The target is a tyrosine-specific protein phosphatase domain-containing protein from Chloroflexota.

Target sequence: MEHVYWVWNDLLAGRSGPTRAPWNAQTLYAGGIRAVVSLAQEVNVEDLTAYGILHYRGEFPPLSLFSEGMRKAFIYMALPVWRFIDTQVTAGKPTLVHCFAGQDRTGVILSGYLVTYQGLDPEKAIAQVRAVNPLVMREEGYEATVHLLSPNKLPDPRTLL

Starting nanobody, numbered sequentially along the chain: QVQLVESGGGLVQVGGSLRLSCVVSGSISRIFAIGWYRQAPGKRREMVADILIGGFIYYAGSVKGRFTISRDNAKKTSYLQMNNVKPEDTGVYYCRLADSRDYWGQGTQVTVSS

The predicted pose of the binder on its target:
């Protein structure tokens, strides 16, 4: 499978979106992918359920996260995404996360899952994702967003802001 | 496309009140953030108040307790109520809307005089 980078236990991976680097849905399925998380509001993604792949569609805007409020708003939107990922991963279903380039929004979702559900410190989670894709979270505010999270703790949306 | 038009700026005495309005026109599918920013002469543009996705409201420390942001969804309008204004509140106030991209208004001048 081209452009796929695995961040955890052959169960969680990232990739660029199909507009930037076309994929073949049958090849994803044959390669073991059972769930896909599409993050990019600006990318049109084919319906993967026709190929036996569970498909979560998030609509994260392609914006820099230059203020603390915006970083927390990103985390608010990420809460159901992390719950979805953990549901698939604990069921042994390899899950692929992508945005447009597979770097910023994808990097925070992958790193944030490792922090909130797998107990890594933010620095270690970021390093683990960057070990397989050194380009993640280079845009303003994305790395800082991961540092707002605590190991094994999902933020409460009522007190997040 | 999407346009933001601010109004309500002007001259206000120290300790006084002023209400800014921002009317949003065009098609908006989903709002990530809508808020107010300001720029004083010789300074960077700074966040004043934001209404974020989920309904959360965030204020700069320098205005908390004095300014209130609100919106009227039926009128597609955002408001900034400025109370107990200080000289350091002087500047150009910009409405901002973030959905799939950032949109900015042209700005409205607020001048606090003693």
């Amino acid at each position: 499978m081209e452009h796929v980078y695995w961040v955890w236990n052959d169960l969680l991976a990232g990739r660029s979106g199909p507009t930037r680097a076309p994929w073949n849905a049958q090849t994803l399925y044959a390669g073991g992918i059972r769930a896909v998380v599409s993050l990019a509001q600006e990318v049109n993604v084919e319906d993967l359920t026709a190929y036996g792949i569970l498909h979560y569609r998030g609509e994260f805007p392609p914006l820099s996260l230059f203020s603390e409020g915006m970083r927390k708003a990103f985390i608010y939107m990420a809460l159901p995404v992390w719950r979805f990922i953990d549901t698939q991963v604990t069921a042994g279903k390899p899950t692929l996360v992508h945005c447009f380039a597979g770097q910023d929004r994808t990097g925070v979702i992958l790193s944030g899952y490792l922090v909130t559900y797998q107990g890594l410190d933010p620095e270690k989670a970021i390093a683990q994702v960057r070990a397989v894709n050194p380009l993640v979270m280079r845009e303003e505010g994305y790395e800082a967003t991961v540092h707002l999270l605590s190991p094994n703790k999902l933020p409460d949306p009522r007190t997040l802001l | 496309q999407v346009q933001l038009v601010e109004s309500g700026g002007g001259l206000v005495q120290v300790g006084g009140s002023l209400r800014l309005s921002c009317v949003v026109s065009g098609s908006i599918s989903r709002i990530f953030a809508i808020g107010w920013y300001r720029q004083a002469p010789g300074k960077r543009r700074e966040m004043v108040a934001d209404i974020l996705i989920g309904g959360f409201i965030y204020y700069a420390g320098s205005v908390k307790g004095r300014f209130t942001i609100s919106r009227d969804n039926a009128k597609k309008t955002s408001y900034l109520q400025m109370n107990n204004v200080k000289p350091e509140d002087t500047g150009v106030y910009y409405c901002r809307l973030a959905d799939s991209r950032d949109y900015w208004g042209q700005g409205t001048q607020v001048t606090v005089s003693s």

All structures are predictions, and the effects of substitutions come from computed interface scores rather than experiments.

The G54K mutant is inferior by the score to its parent, the starting nanobody. Gly54 in CDR2 only grazes target Tyr76, and with lysine there the binder cannot be placed reliably. The loop may need glycine's backbone freedom, or may lack room for a long, charged side chain. Gly54 is kept.

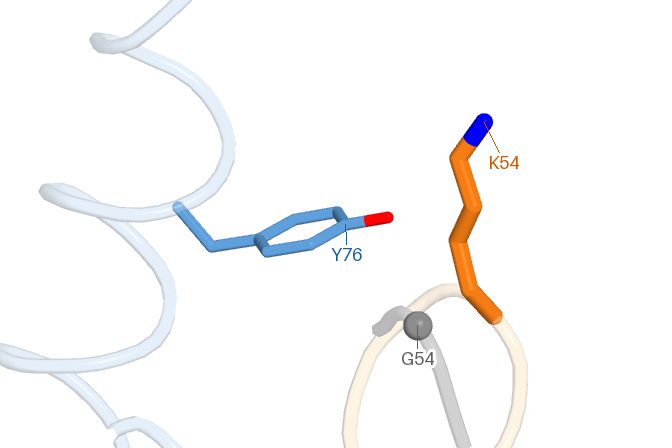
G54K beside target Tyr76, with the old side chain in gray, the new one in orange and the target in blue. The close-ups each come from a single predicted structure, whose polar contacts are dashed; the text follows the consensus of the predictions, so the two can differ.

S100R, in CDR3, leaves the score essentially unchanged. Ser100 lies at the margin of target Gln41 and the Pro61 to Leu63 stretch, whereas the longer arginine rests against Gln41. This contact with a polar loop residue appears to add little, and the substitution is not adopted.

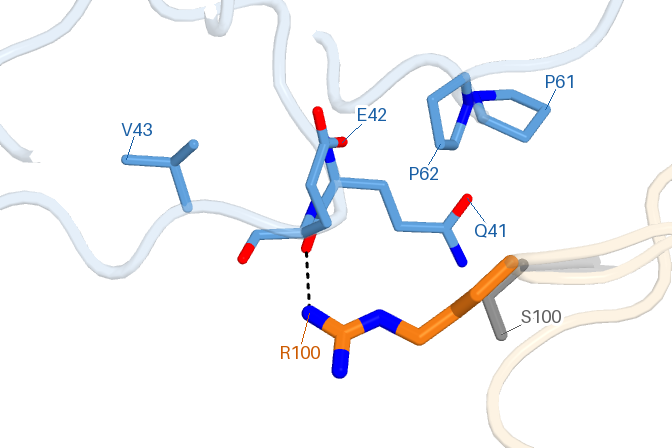
S100R with target Gln41, Glu42, Val43, Pro61 and Pro62.

Combining R30S in CDR1 with I53L in CDR2 gives a far inferior mutant. In the parent, Arg30 is loosely adjacent to target Glu59 and Met77, and Ile53 sits against Met77 on a target helix. The mutant has no dependable modelled complex and is dropped; either the lost charge or the altered branching could be responsible.

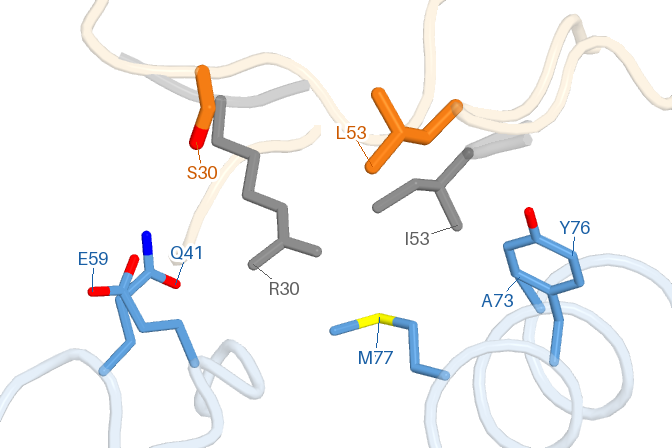
R30S and I53L laid onto the parent's pose, near target Glu59, Ala73, Tyr76 and Met77.

The CDR2 double mutant I53L/G54Y scores far below the parent. It alters the neighbors of target Met77 and Tyr76 at once, and the prediction settles on no clear arrangement. A ring in place of glycine could crowd the helix, but its effect cannot be separated from that of Leu53.

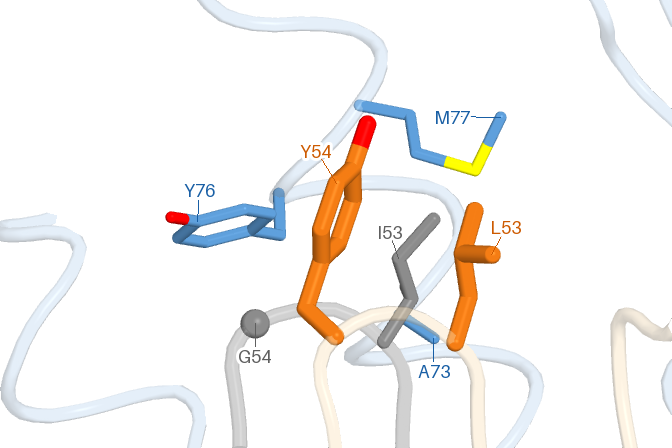
I53L and G54Y with target Ala73, Tyr76 and Met77.

R30S paired with R101G in CDR3 is also far inferior. Both binder arginines are peripheral, Arg101 merely brushing target Leu63, yet without them the binder's position becomes uncertain. Such faint contacts do not account for so large a loss.

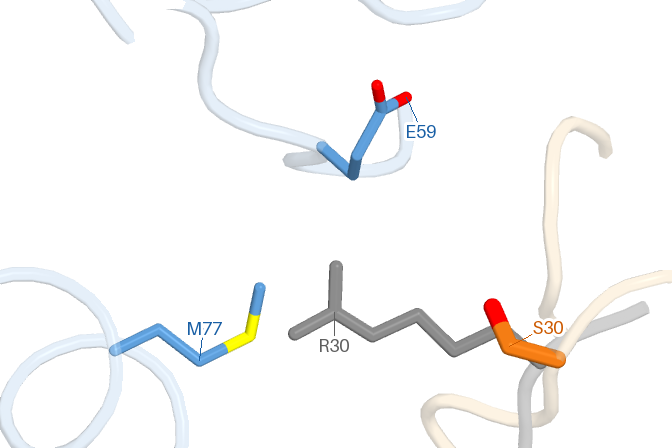
R30S with target Glu59 and Met77.

With R30F and L52W, the score falls far short of the parent's. Leu52 in CDR2 fits against target Gly69, Ala73 and Leu161, and no trustworthy placement emerges for the mutant. Tryptophan may be too large where the helix approaches so closely, although the loss of binder Arg30 could suffice.

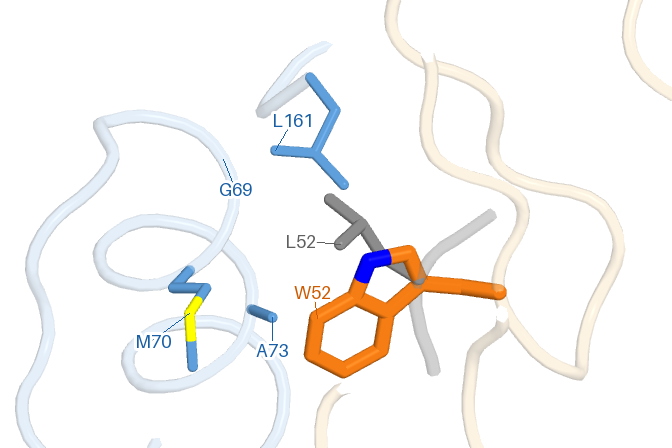
L52W superimposed on the parent's pose, with target Gly69, Met70, Ala73 and Leu161.

R30Y alone is far inferior by the score. The light contact of Arg30 with target Glu59 and Met77 gives way to a poorly defined complex, showing that this position matters by itself. Attraction between arginine and the acidic Glu59 is a plausible reason, since tyrosine, serine and phenylalanine all lack the charge.

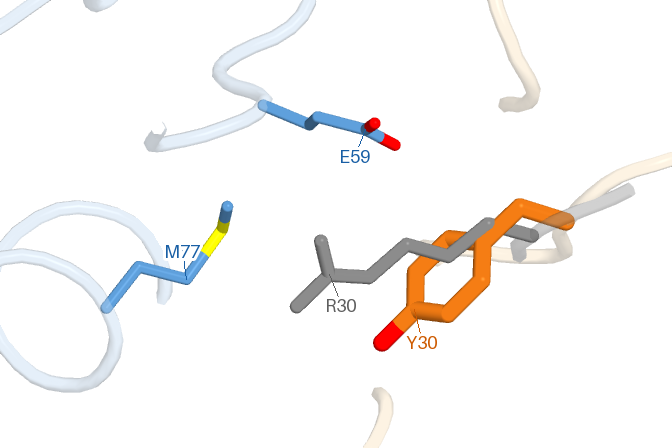
R30Y laid onto the parent's pose beside target Glu59 and Met77.

The CDR1 substitutions R30I and F32L together yield a greatly inferior mutant. Phe32 lies in a hydrophobic patch formed by target Pro61, Met70, Ala73, Phe74 and Met77; the mutant's contacts cannot be assigned with confidence. Because binder Arg30 is also replaced, the result says little about leucine at position 32. The starting nanobody remains the parent.

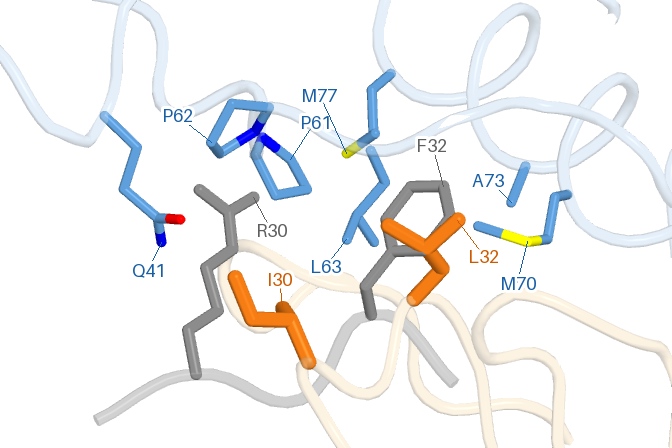
R30I and F32L with target residues including Pro61, Leu63, Met70, Ala73 and Met77.

F32V in CDR1 with D99A in CDR3 is superior by the score. Val32 keeps target Met77 and picks up Leu63, giving up the rest of the phenylalanine's patch. Ala99, like the aspartate, only skims target Pro61 and Leu63, but brings no charge to these nonpolar residues.

Elsewhere, binder Arg44 gains a salt bridge to target Glu140, Ile53 reaches target Tyr76, and Arg96 forms a hydrogen bond to the backbone of target Ser64. Binder Leu52 loses target Ala73, and Phe56 loses target Tyr76 and Pro157. The smaller side chains may let the interface resettle, though neither can be credited alone. This mutant becomes the parent.

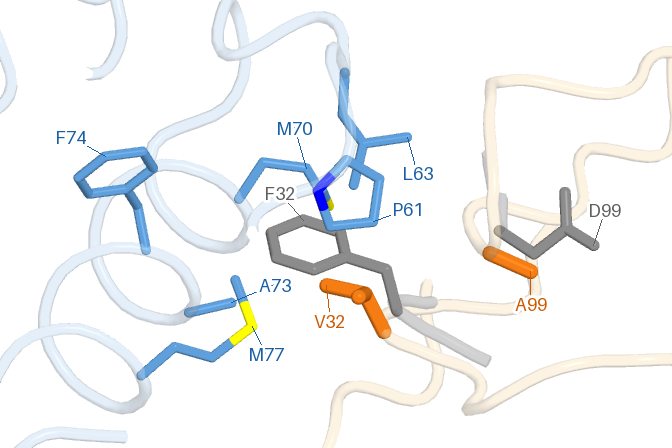
F32V and D99A with target Pro61, Leu63, Met70, Ala73, Phe74 and Met77.

On this new background, S100R is inferior to the parent. Serine and arginine both make only glancing contact with target Pro61 and Pro62, and the arginine no longer rests on target Gln41 as it did earlier. The contacts show no clear cause for the decline, and Ser100 stays.

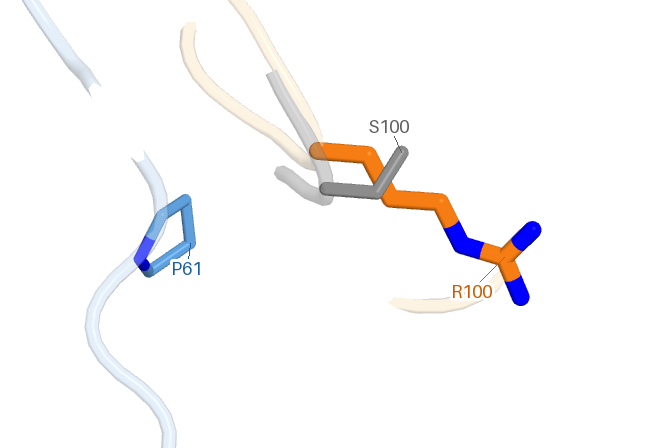
S100R beside target Pro61.

Y58H, in CDR2, gives a superior score. Tyr58 lies against target Gly69; histidine preserves that contact and adds one with target Leu161. The smaller ring may fit more easily between the helix and the target's C-terminal residue. His58 is carried forward with Val32 and Ala99.

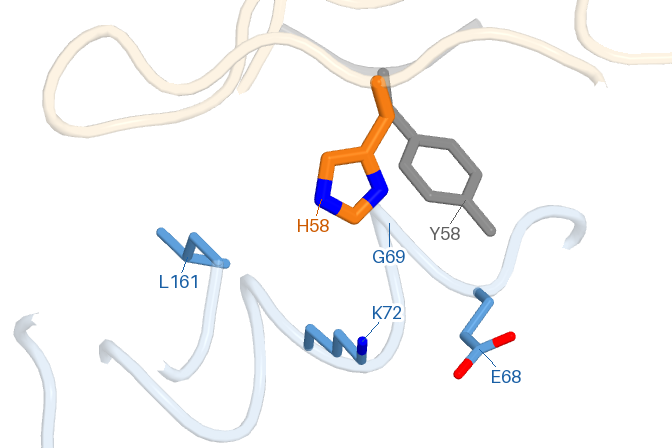
Y58H with target Glu68, Gly69, Lys72 and Leu161.

The CDR3 mutant R96Y is far superior to its parent. Arg96 contacts target Met70 and donates a hydrogen bond to the backbone of target Ser64, whereas tyrosine lies against both Met70 and Phe66 of the target. Binder Asp102 exchanges a hydrogen bond to target Ser64 for close packing, and the salt bridge from binder Arg44 to target Glu140 disappears. An aromatic ring probably suits this nonpolar surface well enough to outweigh the lost polar contacts. Tyr96 joins the parent.

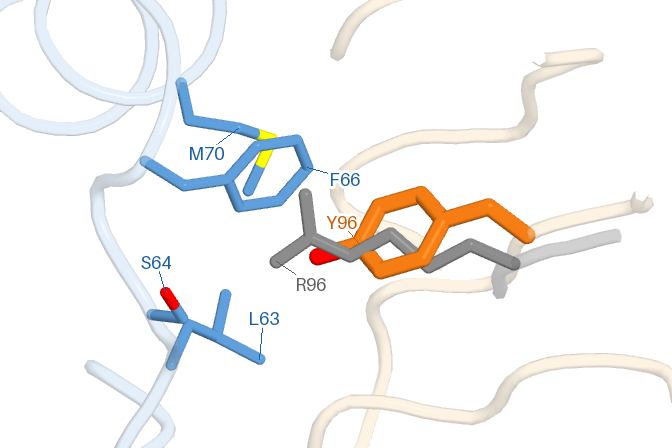
R96Y with target Leu63, Ser64, Phe66 and Met70.

By the score, R101P is far inferior. Arg101 has only a marginal contact with target Leu63, while the proline makes no consistent contact and the binder sits differently on the target. Both proline and the earlier glycine change backbone preferences, so this position may help to shape CDR3. Arg101 is retained.

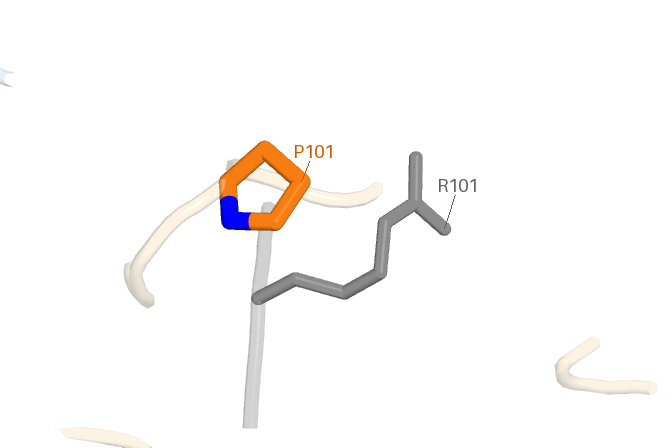
R101P with the parent laid onto the mutant's pose and no target residue close enough to draw.

Introducing A33N in CDR1 and D102W in CDR3 makes the design far inferior. In the parent, Ala33 touches target Met70, and Asp102 lies against target Leu63 and Ser64, with a hydrogen bond to the latter's backbone. The mutant docks differently: Asn33 meets target Ala73, and Trp102 covers target Pro61, Met70, Ala73, Phe74 and Met77, with a backbone hydrogen bond to target Gln41. The tryptophan's extensive contacts apparently do not make up for the lost arrangement, and neither substitution is kept.

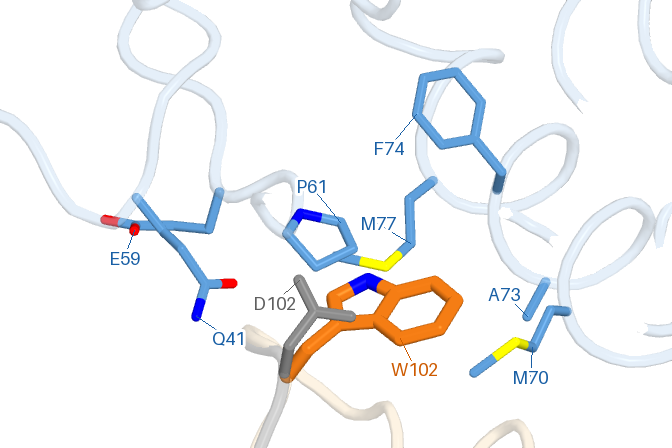
D102W with the parent laid onto the mutant's pose, near target Gln41, Pro61, Met70, Phe74 and Met77.

R30N with D102G scores far below the parent. In this parent, Arg30 forms a salt bridge with target Glu59 and a hydrogen bond to its backbone, while Asp102 holds the target loop at Ser64. Asparagine is shorter than arginine and neutral, and glycine has no side chain. Removing both polar anchors probably explains why no reliable complex is predicted.

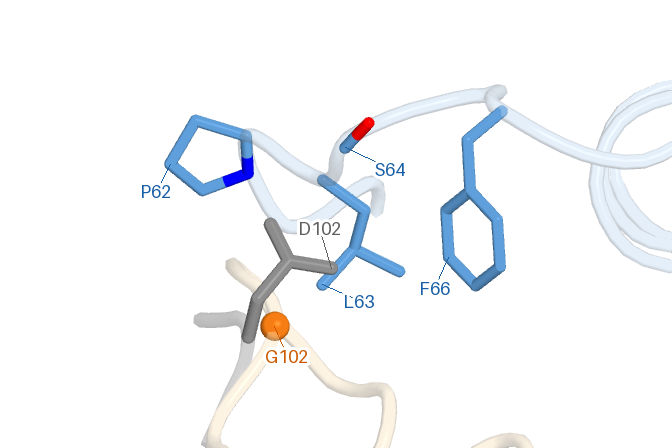
D102G laid onto the parent's pose, with target Pro62, Leu63, Ser64 and Phe66.

The single substitution A99Y is far inferior by the score. Ala99 sits at the edge of target Pro61 and Leu63, and tyrosine leaves the binder without a well-defined position. Both aspartate and alanine permit a modelled complex, which suggests that this part of CDR3 lacks space for a large ring.

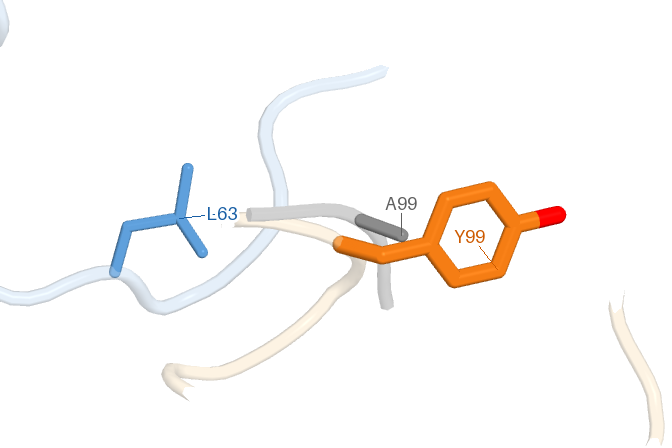
A99Y superimposed on the parent's pose beside target Leu63.

Y96P and S100K, both in CDR3, produce a greatly inferior mutant. Tyr96 covers target Phe66 and Met70, whereas Ser100 scarcely reaches target Gln41, Pro61 and Pro62. The mutant's placement is uncertain. Proline removes the aromatic ring and may distort the base of the loop, but the lysine could also contribute. The parent stands.

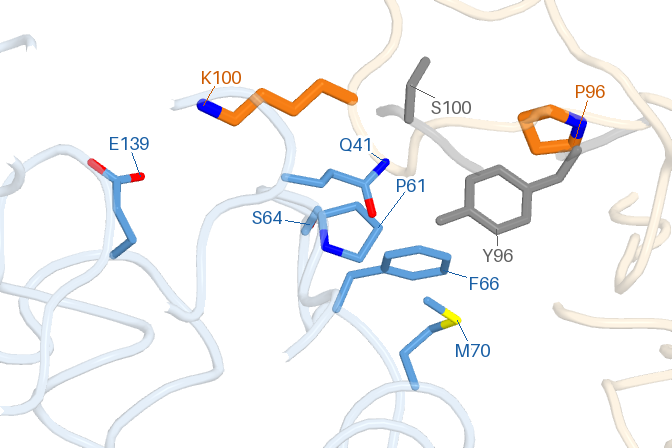
Y96P and S100K laid onto the parent's pose, near target Gln41, Pro61, Ser64, Phe66 and Met70.

The best design overall carries F32V, Y58H, R96Y and D99A. It is far superior by the score to the starting nanobody, and its interface is predicted with confidence.

Final sequence: QVQLVESGGGLVQVGGSLRLSCVVSGSISRIVAIGWYRQAPGKRREMVADILIGGFIHYAGSVKGRFTISRDNAKKTSYLQMNNVKPEDTGVYYCYLAASRDYWGQGTQVTVSS

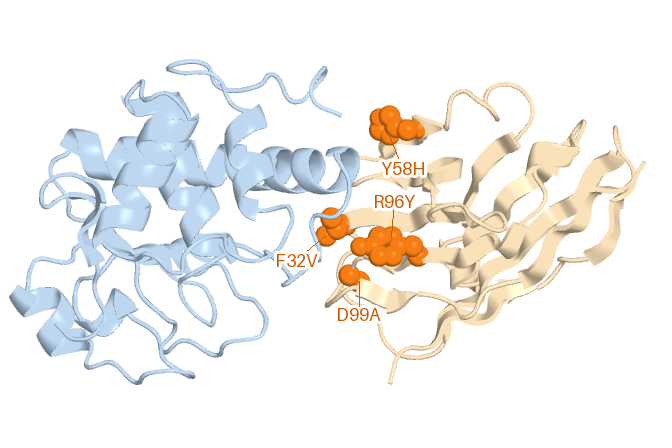
The final complex, with the target in pale blue, the binder in pale orange and the side chains that differ from the start as orange spheres.

The predictions favor a binder that covers the target's nonpolar helix face and the adjoining loop with closely fitting side chains. The clearest gain comes from an aromatic residue at position 96, against target Phe66 and Met70, with framework Tyr37 and Trp104 also meeting Phe66. Compact hydrophobic residues cover much of the rest: Val32 on target Pro61, Leu63 and Met77, Ala33 on target Met70, and Ala98 on target Leu63. In CDR2, Ile53 lies along target Ala73, Tyr76 and Met77, Leu52 and Phe56 meet target Leu161, and histidine is preferred to tyrosine at position 58. The favored polar anchors are Arg30, paired with target Glu59, and Asp102, bonded to the backbone of target Ser64.

The predictions disfavor replacing Arg30, or introducing lysine at position 54, a bulky ring at 99 or proline at 101, and arginine at 100 offers no benefit. Changes at binder positions 33, 52, 53 and 102 also warrant caution, although they score poorly in double mutants and are untested alone.